# Editing a nanobody against rubredoxin

The target was a bacterial rubredoxin.

Target sequence: MAHPEEMYRCQTVNCGYVYDPDRGDRKGKIPKGTAFEDLPDDWKCPICGASKKAFRPLAGPGSVG

Starting nanobody, numbered sequentially along the chain like the target: QVQLVESGGGLVQAGGSLRLSCAASGFTFSRGLFRWYRQAPGKEREWVAAIDVSYGTTYYADSVKGRFTISRDNAKNTVYLQMNSLKPEDTAVYYCNVIDYDYGYYAREYWGQGTQVTVSA

Every structure and every effect on binding described here is a computed estimate, and none was measured.

## CDR3 beside the target's Arg9 and Leu58

The first trial changed isoleucine 99 to leucine in the binder's CDR3, and interaction with the target was predicted to be favoured. Isoleucine had lain against the target's Arg9, whereas leucine met the target's Leu58. The two side chains are isomers, but leucine branches one carbon farther from the backbone, which probably placed its methyl groups better for a hydrophobic contact. The edit was carried forward into the parent sequence, the best design so far.

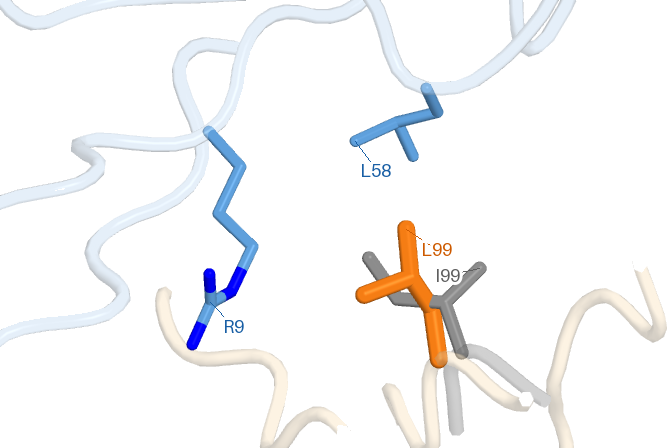
Isoleucine 99 to leucine beside the target's Arg9 and Leu58, with the old side chain in gray, the new one in orange and target residues in blue. Dashes in these pictures mark polar contacts in a single prediction; only those that persist from model to model count as bonds in the text.

The next trial changed leucine 99 to serine, and the binder was expected to bind much less strongly than the parent sequence. No reliable bound arrangement emerged, so there were no new contacts to read. A short, polar serine would presumably be a poor substitute for the hydrocarbon surface that leucine had offered the target's Leu58. Leucine stayed.

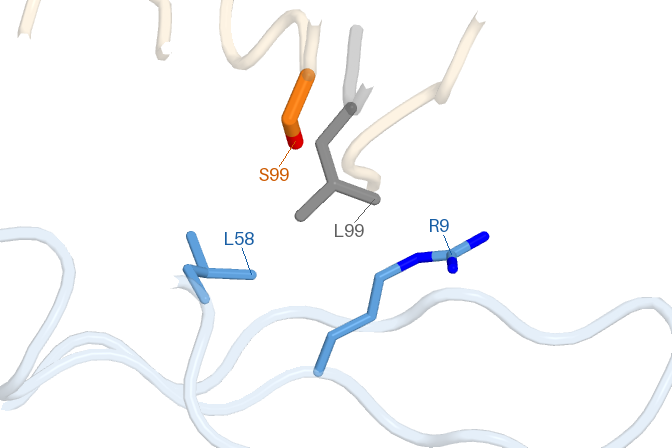
Leucine 99 to serine, with the target's Arg9 and Leu58.

Changing alanine 107 to aspartate, farther along CDR3, made a far poorer predicted binder than the parent sequence. Alanine's backbone had hydrogen-bonded to the target's Arg9 and to the backbone of its Gly16. The variant could not be placed on the target with confidence, leaving the cause uncertain, though a charge may have been hard to accommodate so close to paired backbones. The edit was dropped.

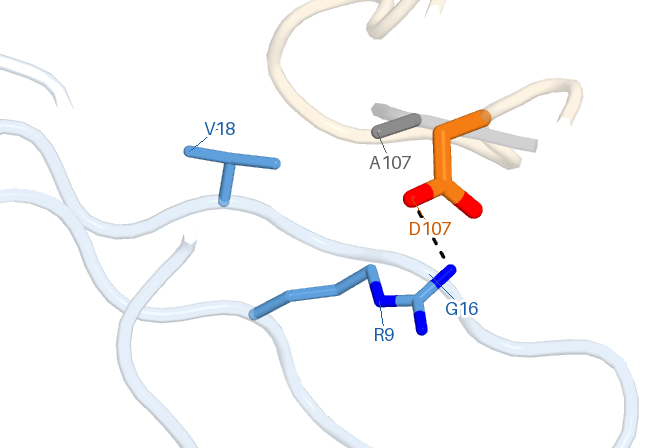
Alanine 107 to aspartate, with the target's Arg9, Gly16 and Val18.

## CDR2 and CDR1 near the target's Pro4 and Leu58

In modelled binding, changing aspartate 52 to valine in CDR2 made the binder far superior to the parent sequence. Both side chains only grazed the target's Pro4, so the direct contacts did not explain the gain. Elsewhere, the binder's Tyr101 picked up the target's Met7 and Val18, while the binder's Tyr59 lost touch with the target's Glu5. Removing a negative charge near that glutamate may have helped, or valine may have steadied the binder's own strand. Val52 joined Leu99 in the parent sequence.

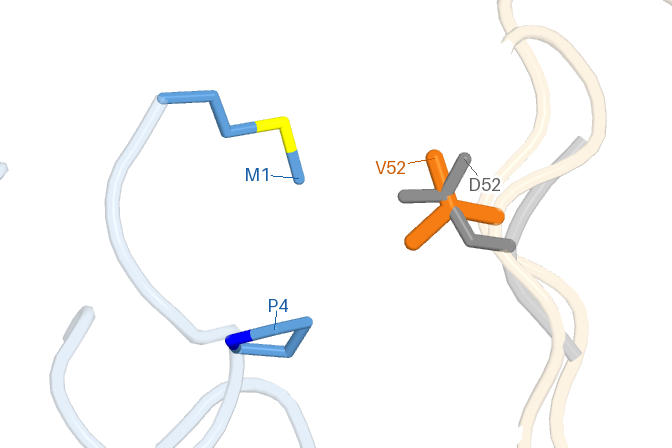
Aspartate 52 to valine, with the target's Met1 and Pro4.

With arginine 35 changed to tyrosine in CDR1, the predicted interaction was strongly disfavoured. Arginine had donated a hydrogen bond to the backbone of the target's Leu58. Tyrosine made one too, and the binder's Tyr59 even gained a contact with the target's Ala59, so the contacts gave no clear reason for the loss. Arginine's charge or flexible reach may have mattered in a way that a rigid phenol could not reproduce. Arg35 was retained.

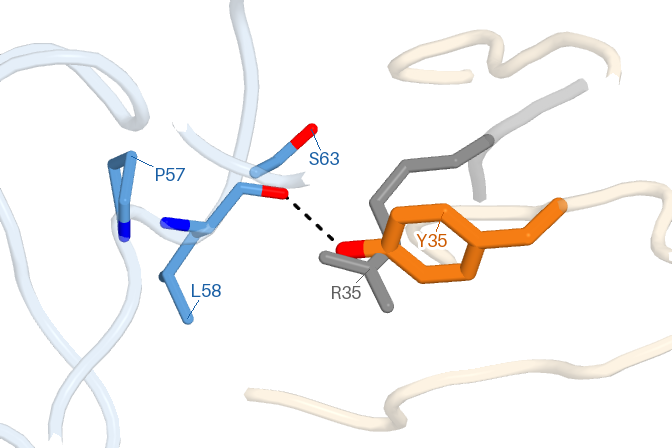
Arginine 35 to tyrosine, with the target's Pro57, Leu58 and Ser63.

## CDR3 along the target's Arg9 and Gly16 to Val18

Alanine 107 to aspartate was then tried with Val52 present, and the variant was again expected to bind much less strongly than the parent sequence. This time there were contacts to inspect. Aspartate kept the backbone bond to the target's Gly16 and pressed against its Val18, but lost the backbone bond to its Arg9. The binder's Tyr105 also lost its backbone pairing with Val18, and the binder's Tyr106 left the target's Ile47.

A carboxylate gives up favourable hydration when it lies against a hydrophobic side chain, and that cost may have unsettled the loop. New contacts from the binder's Arg35, Tyr37 and Arg45 to the target's C-terminal Val64 and Gly65 evidently did not compensate. Alanine stayed.

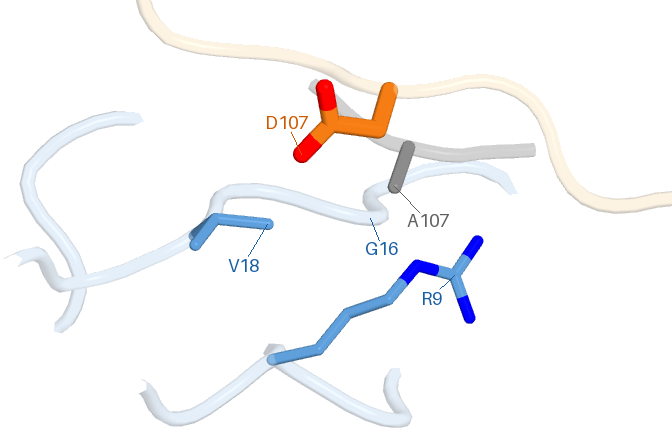
Alanine 107 to aspartate in the Val52 background, with the target's Arg9, Gly16 and Val18.

Relative to the parent sequence, changing tyrosine 105 to glutamate gave a roughly equivalent binder in the prediction. Tyrosine had rested on the target's Tyr17 and Arg23 while its backbone paired with that of the target's Val18. Glutamate kept the Tyr17 contact and the pairing, but lost Arg23 and formed no salt bridge with it. This suggested that the main chain mattered more here than the ring. The edit was not adopted.

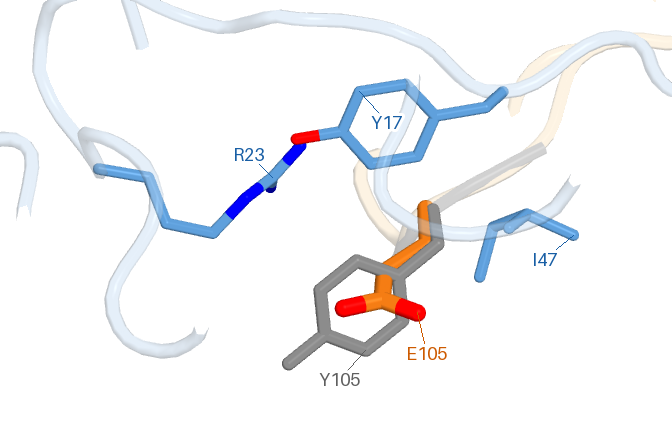
Tyrosine 105 to glutamate, with the target's Tyr17, Arg23 and Ile47.

Reverting leucine 99 to isoleucine left the binder far inferior to the parent sequence in predicted binding. In this background leucine touched both Arg9 and Leu58 of the target, and isoleucine reached only Arg9. That agreed with the first trial and pointed to side-chain shape, since size and hydrophobicity hardly changed. Leucine was kept.

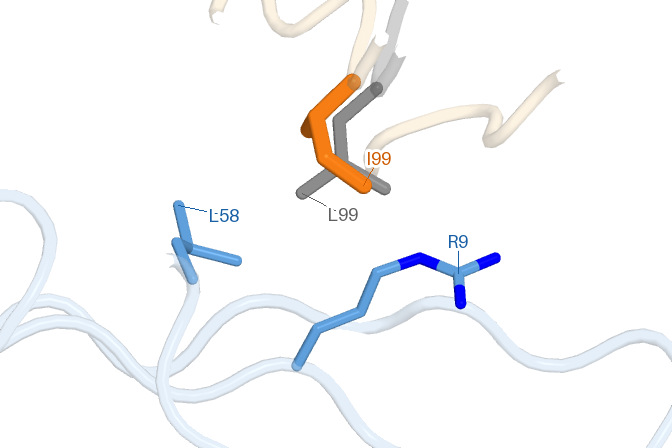
Leucine 99 to isoleucine, with the target's Arg9 and Leu58.

When the edit was tyrosine 106 to isoleucine, the modelled interaction was favoured. Tyrosine had reached out to the target's Ile47, while isoleucine lay against the target's Gly16 and Tyr17, between the backbone pairings made by binder residues 105 and 107. A compact hydrophobic side chain probably fitted this surface more snugly. Beta-branched residues also favour an extended backbone, which may have supported those pairings. Ile106 was carried forward with Val52 and Leu99.

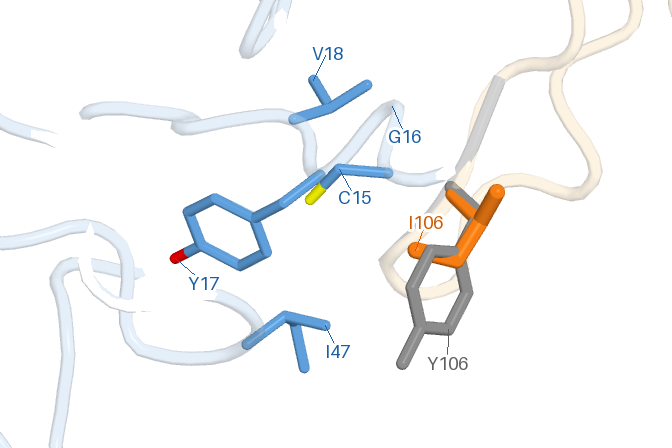
Tyrosine 106 to isoleucine, with the target's Cys15, Gly16, Tyr17, Val18 and Ile47.

Changing leucine 99 to glycine was predicted to make binding much weaker than for the parent sequence. Without a side chain, the position held no lasting contact with the target, giving up both Arg9 and Leu58. The binder's Tyr101 and Tyr103 also came away from the target's Met1. In the framework, Trp47 traded the target's Pro61 for Ala59, and Tyr37 picked up the target's Gly65. An unfilled space and a more flexible loop could both have contributed, and the edit was discarded.

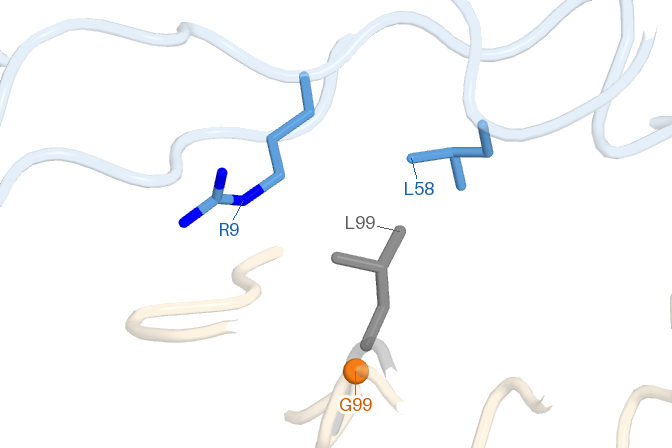
Leucine 99 to glycine, with the target's Arg9 and Leu58.

## The surface around the target's Met1, Val18 and Arg23

Changing tyrosine 101 to phenylalanine in CDR3 produced a binder computed to be about equivalent to the parent sequence. Tyrosine had touched the target's Met1, Met7 and Val18, and phenylalanine kept only Val18. The binder's Tyr103 lost Met1 as well, the backbone of its Gly104 lost a hydrogen bond to the target's Arg23, and its Trp47 gained the target's Ala59. The hydroxyl and the lost contacts therefore seemed to contribute little overall. Tyr101 remained.

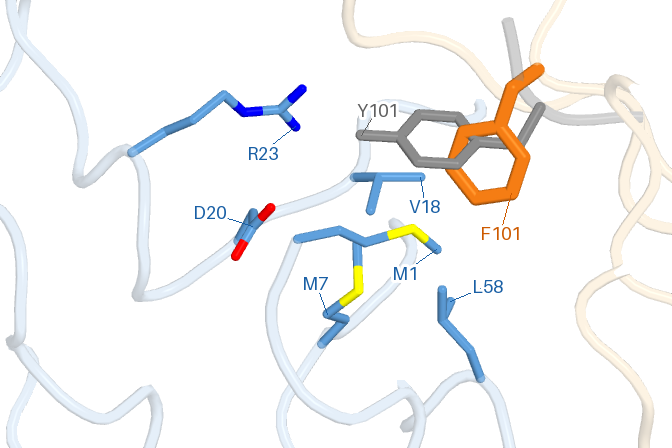
Tyrosine 101 to phenylalanine, with the target's Met1, Met7, Val18, Asp20, Arg23 and Leu58.

In predicted binding, changing tyrosine 105 to alanine put the binder on par with the parent sequence. Alanine no longer reached the target's Arg23, but still touched its Tyr17 and paired with the backbone of its Val18. The hydrogen bond from Arg23 simply moved from the binder's Gly104 backbone to its Tyr103 backbone. As with glutamate, the ring appeared dispensable while the main chain stayed in place. The parent sequence was unchanged.

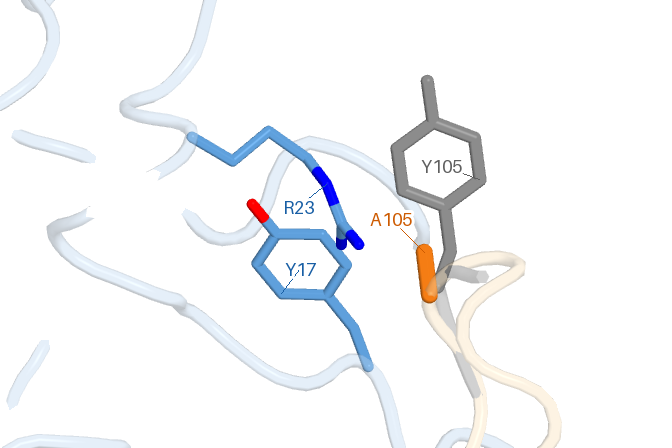
Tyrosine 105 to alanine, with the target's Tyr17 and Arg23.

With alanine 107 changed to tryptophan, the computed interaction was essentially unaffected. Tryptophan preserved the backbone bonds to the target's Arg9 and Gly16 and spread its ring over the target's Met1, Met7, Val18 and Leu58. However, the binder's Tyr101 lost Met1 and Val18, so the indole seemed largely to take over surface that had already been covered. Farther off, the binder's Leu33 gained the target's Pro4, its Tyr37 gained Gly65, and its Trp47 lost Pro61.

Since so large a residue was tolerated, aspartate's trouble here was more likely its charge than its size. Alanine was retained.

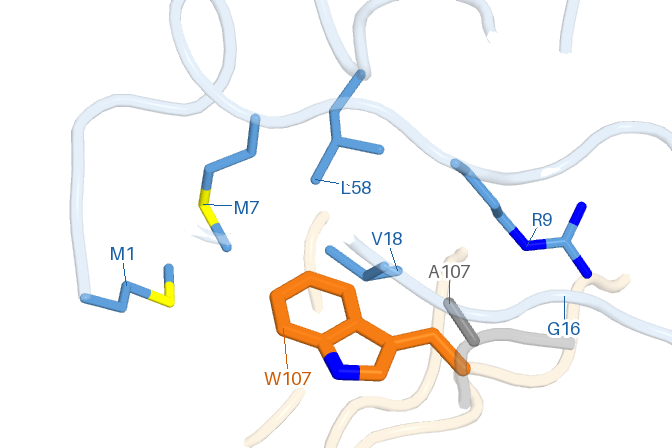
Alanine 107 to tryptophan, with the target's Met1, Met7, Arg9, Gly16, Val18 and Leu58.

After changing tyrosine 55 to arginine in CDR2, the binder was expected to bind about as strongly as the parent sequence. Tyrosine had leaned on the target's Met1, whereas arginine found no consistent partner, and the binder's Trp47 added a contact with the target's Ala59. Chain ends are often mobile, which may be why touching Met1 was worth so little. The edit was not kept.

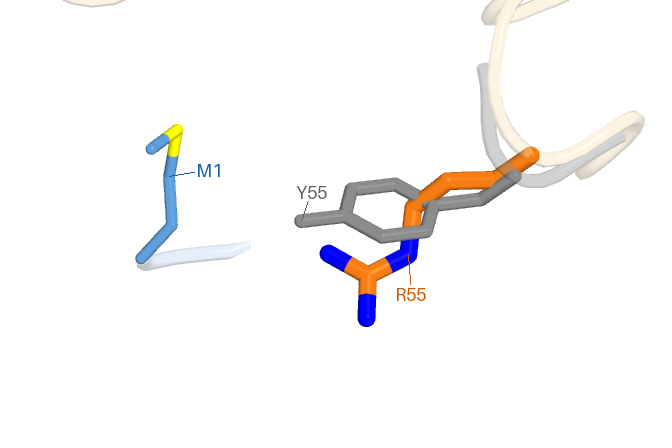
Tyrosine 55 to arginine, with the target's Met1.

## CDR3 against the target's Leu58 and Tyr17

Relative to the parent sequence, changing leucine 99 to tryptophan made a far poorer predicted binder. Tryptophan still touched the target's Leu58 and extended to its Met7 and Val18, but lost its Arg9. The binder's Tyr101 lost Val18, its Tyr103 lost the target's Met1, and its Trp47 lost the target's Pro61. The binder's Leu33 gained the target's Pro4, and its Arg35 and Tyr37 met the target's Gly65.

Similar shifts had been harmless with tryptophan at binder position 107, so they did not explain the loss by themselves. Taken with serine, glycine and isoleucine, the result suggested that position 99 needed a close fit, reaching Leu58 without overfilling the space. Leucine stayed.

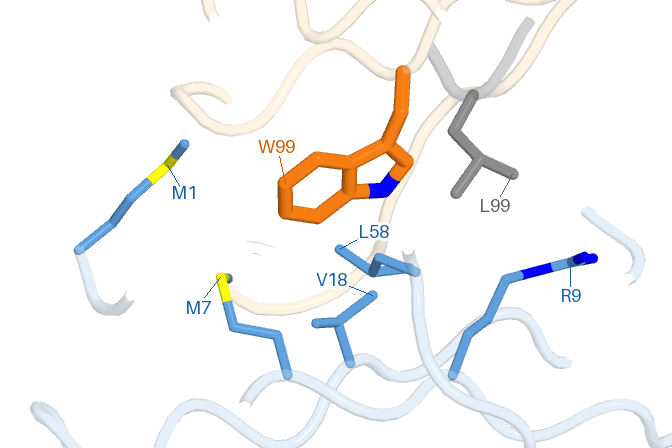
Leucine 99 to tryptophan, with the target's Met1, Met7, Arg9, Val18 and Leu58.

Changing tyrosine 105 to phenylalanine left the binder level with the parent sequence in modelled binding. Phenylalanine reproduced the contacts with the target's Tyr17 and Arg23 and the backbone pairing with its Val18. The hydroxyl apparently added little, consistent with the tolerance of glutamate and alanine here. The edit was not adopted.

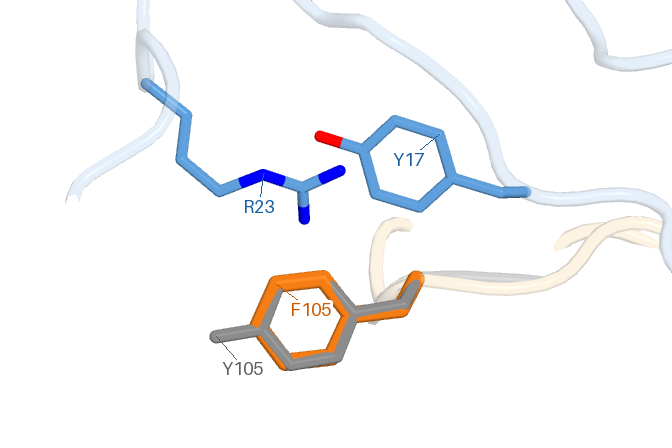
Tyrosine 105 to phenylalanine, with the target's Tyr17 and Arg23.

## What this rubredoxin wants from a binder

The best design combined aspartate 52 to valine, isoleucine 99 to leucine and tyrosine 106 to isoleucine. It was predicted to bind far better than the starting nanobody, with a confidently modelled interface.

Final sequence: QVQLVESGGGLVQAGGSLRLSCAASGFTFSRGLFRWYRQAPGKEREWVAAIVVSYGTTYYADSVKGRFTISRDNAKNTVYLQMNSLKPEDTAVYYCNVLDYDYGYIAREYWGQGTQVTVSA

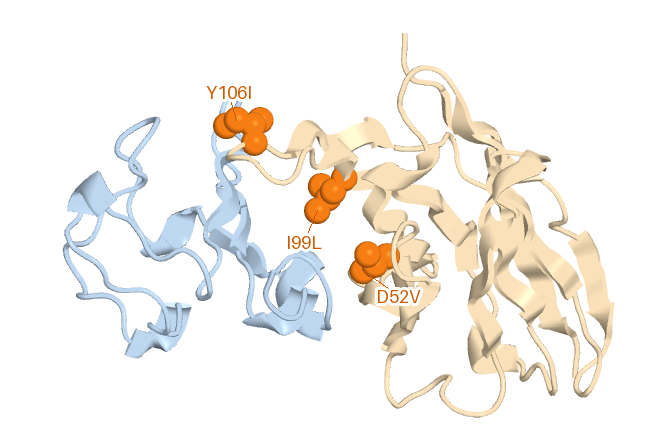
The whole final complex, with the target in pale blue, the binder in pale orange and the side chains that differ from the start as orange spheres.

The predictions favoured a CDR3 that paired its backbone with the target's Gly16 and Val18 through binder residues 107 and 105, with a compact, hydrophobic isoleucine at 106 between them. They were most selective at binder position 99, where leucine spanned the target's Arg9 and Leu58. They also preferred arginine at binder position 35, bonded to the Leu58 backbone, and valine over aspartate at 52, although the contacts explained neither preference.

The final model also held a salt bridge from the binder's Glu109 to the target's Arg9, and framework contacts from Tyr37, Arg45 and Trp47 to the target's C-terminal stretch, but no trial edited those residues. Binder positions 55, 101 and 105 tolerated the substitutions tried, and 107 accepted either alanine or tryptophan. The predictions argued against aspartate at 107, tyrosine at 35, and a smaller, bulkier or beta-branched replacement for leucine at 99.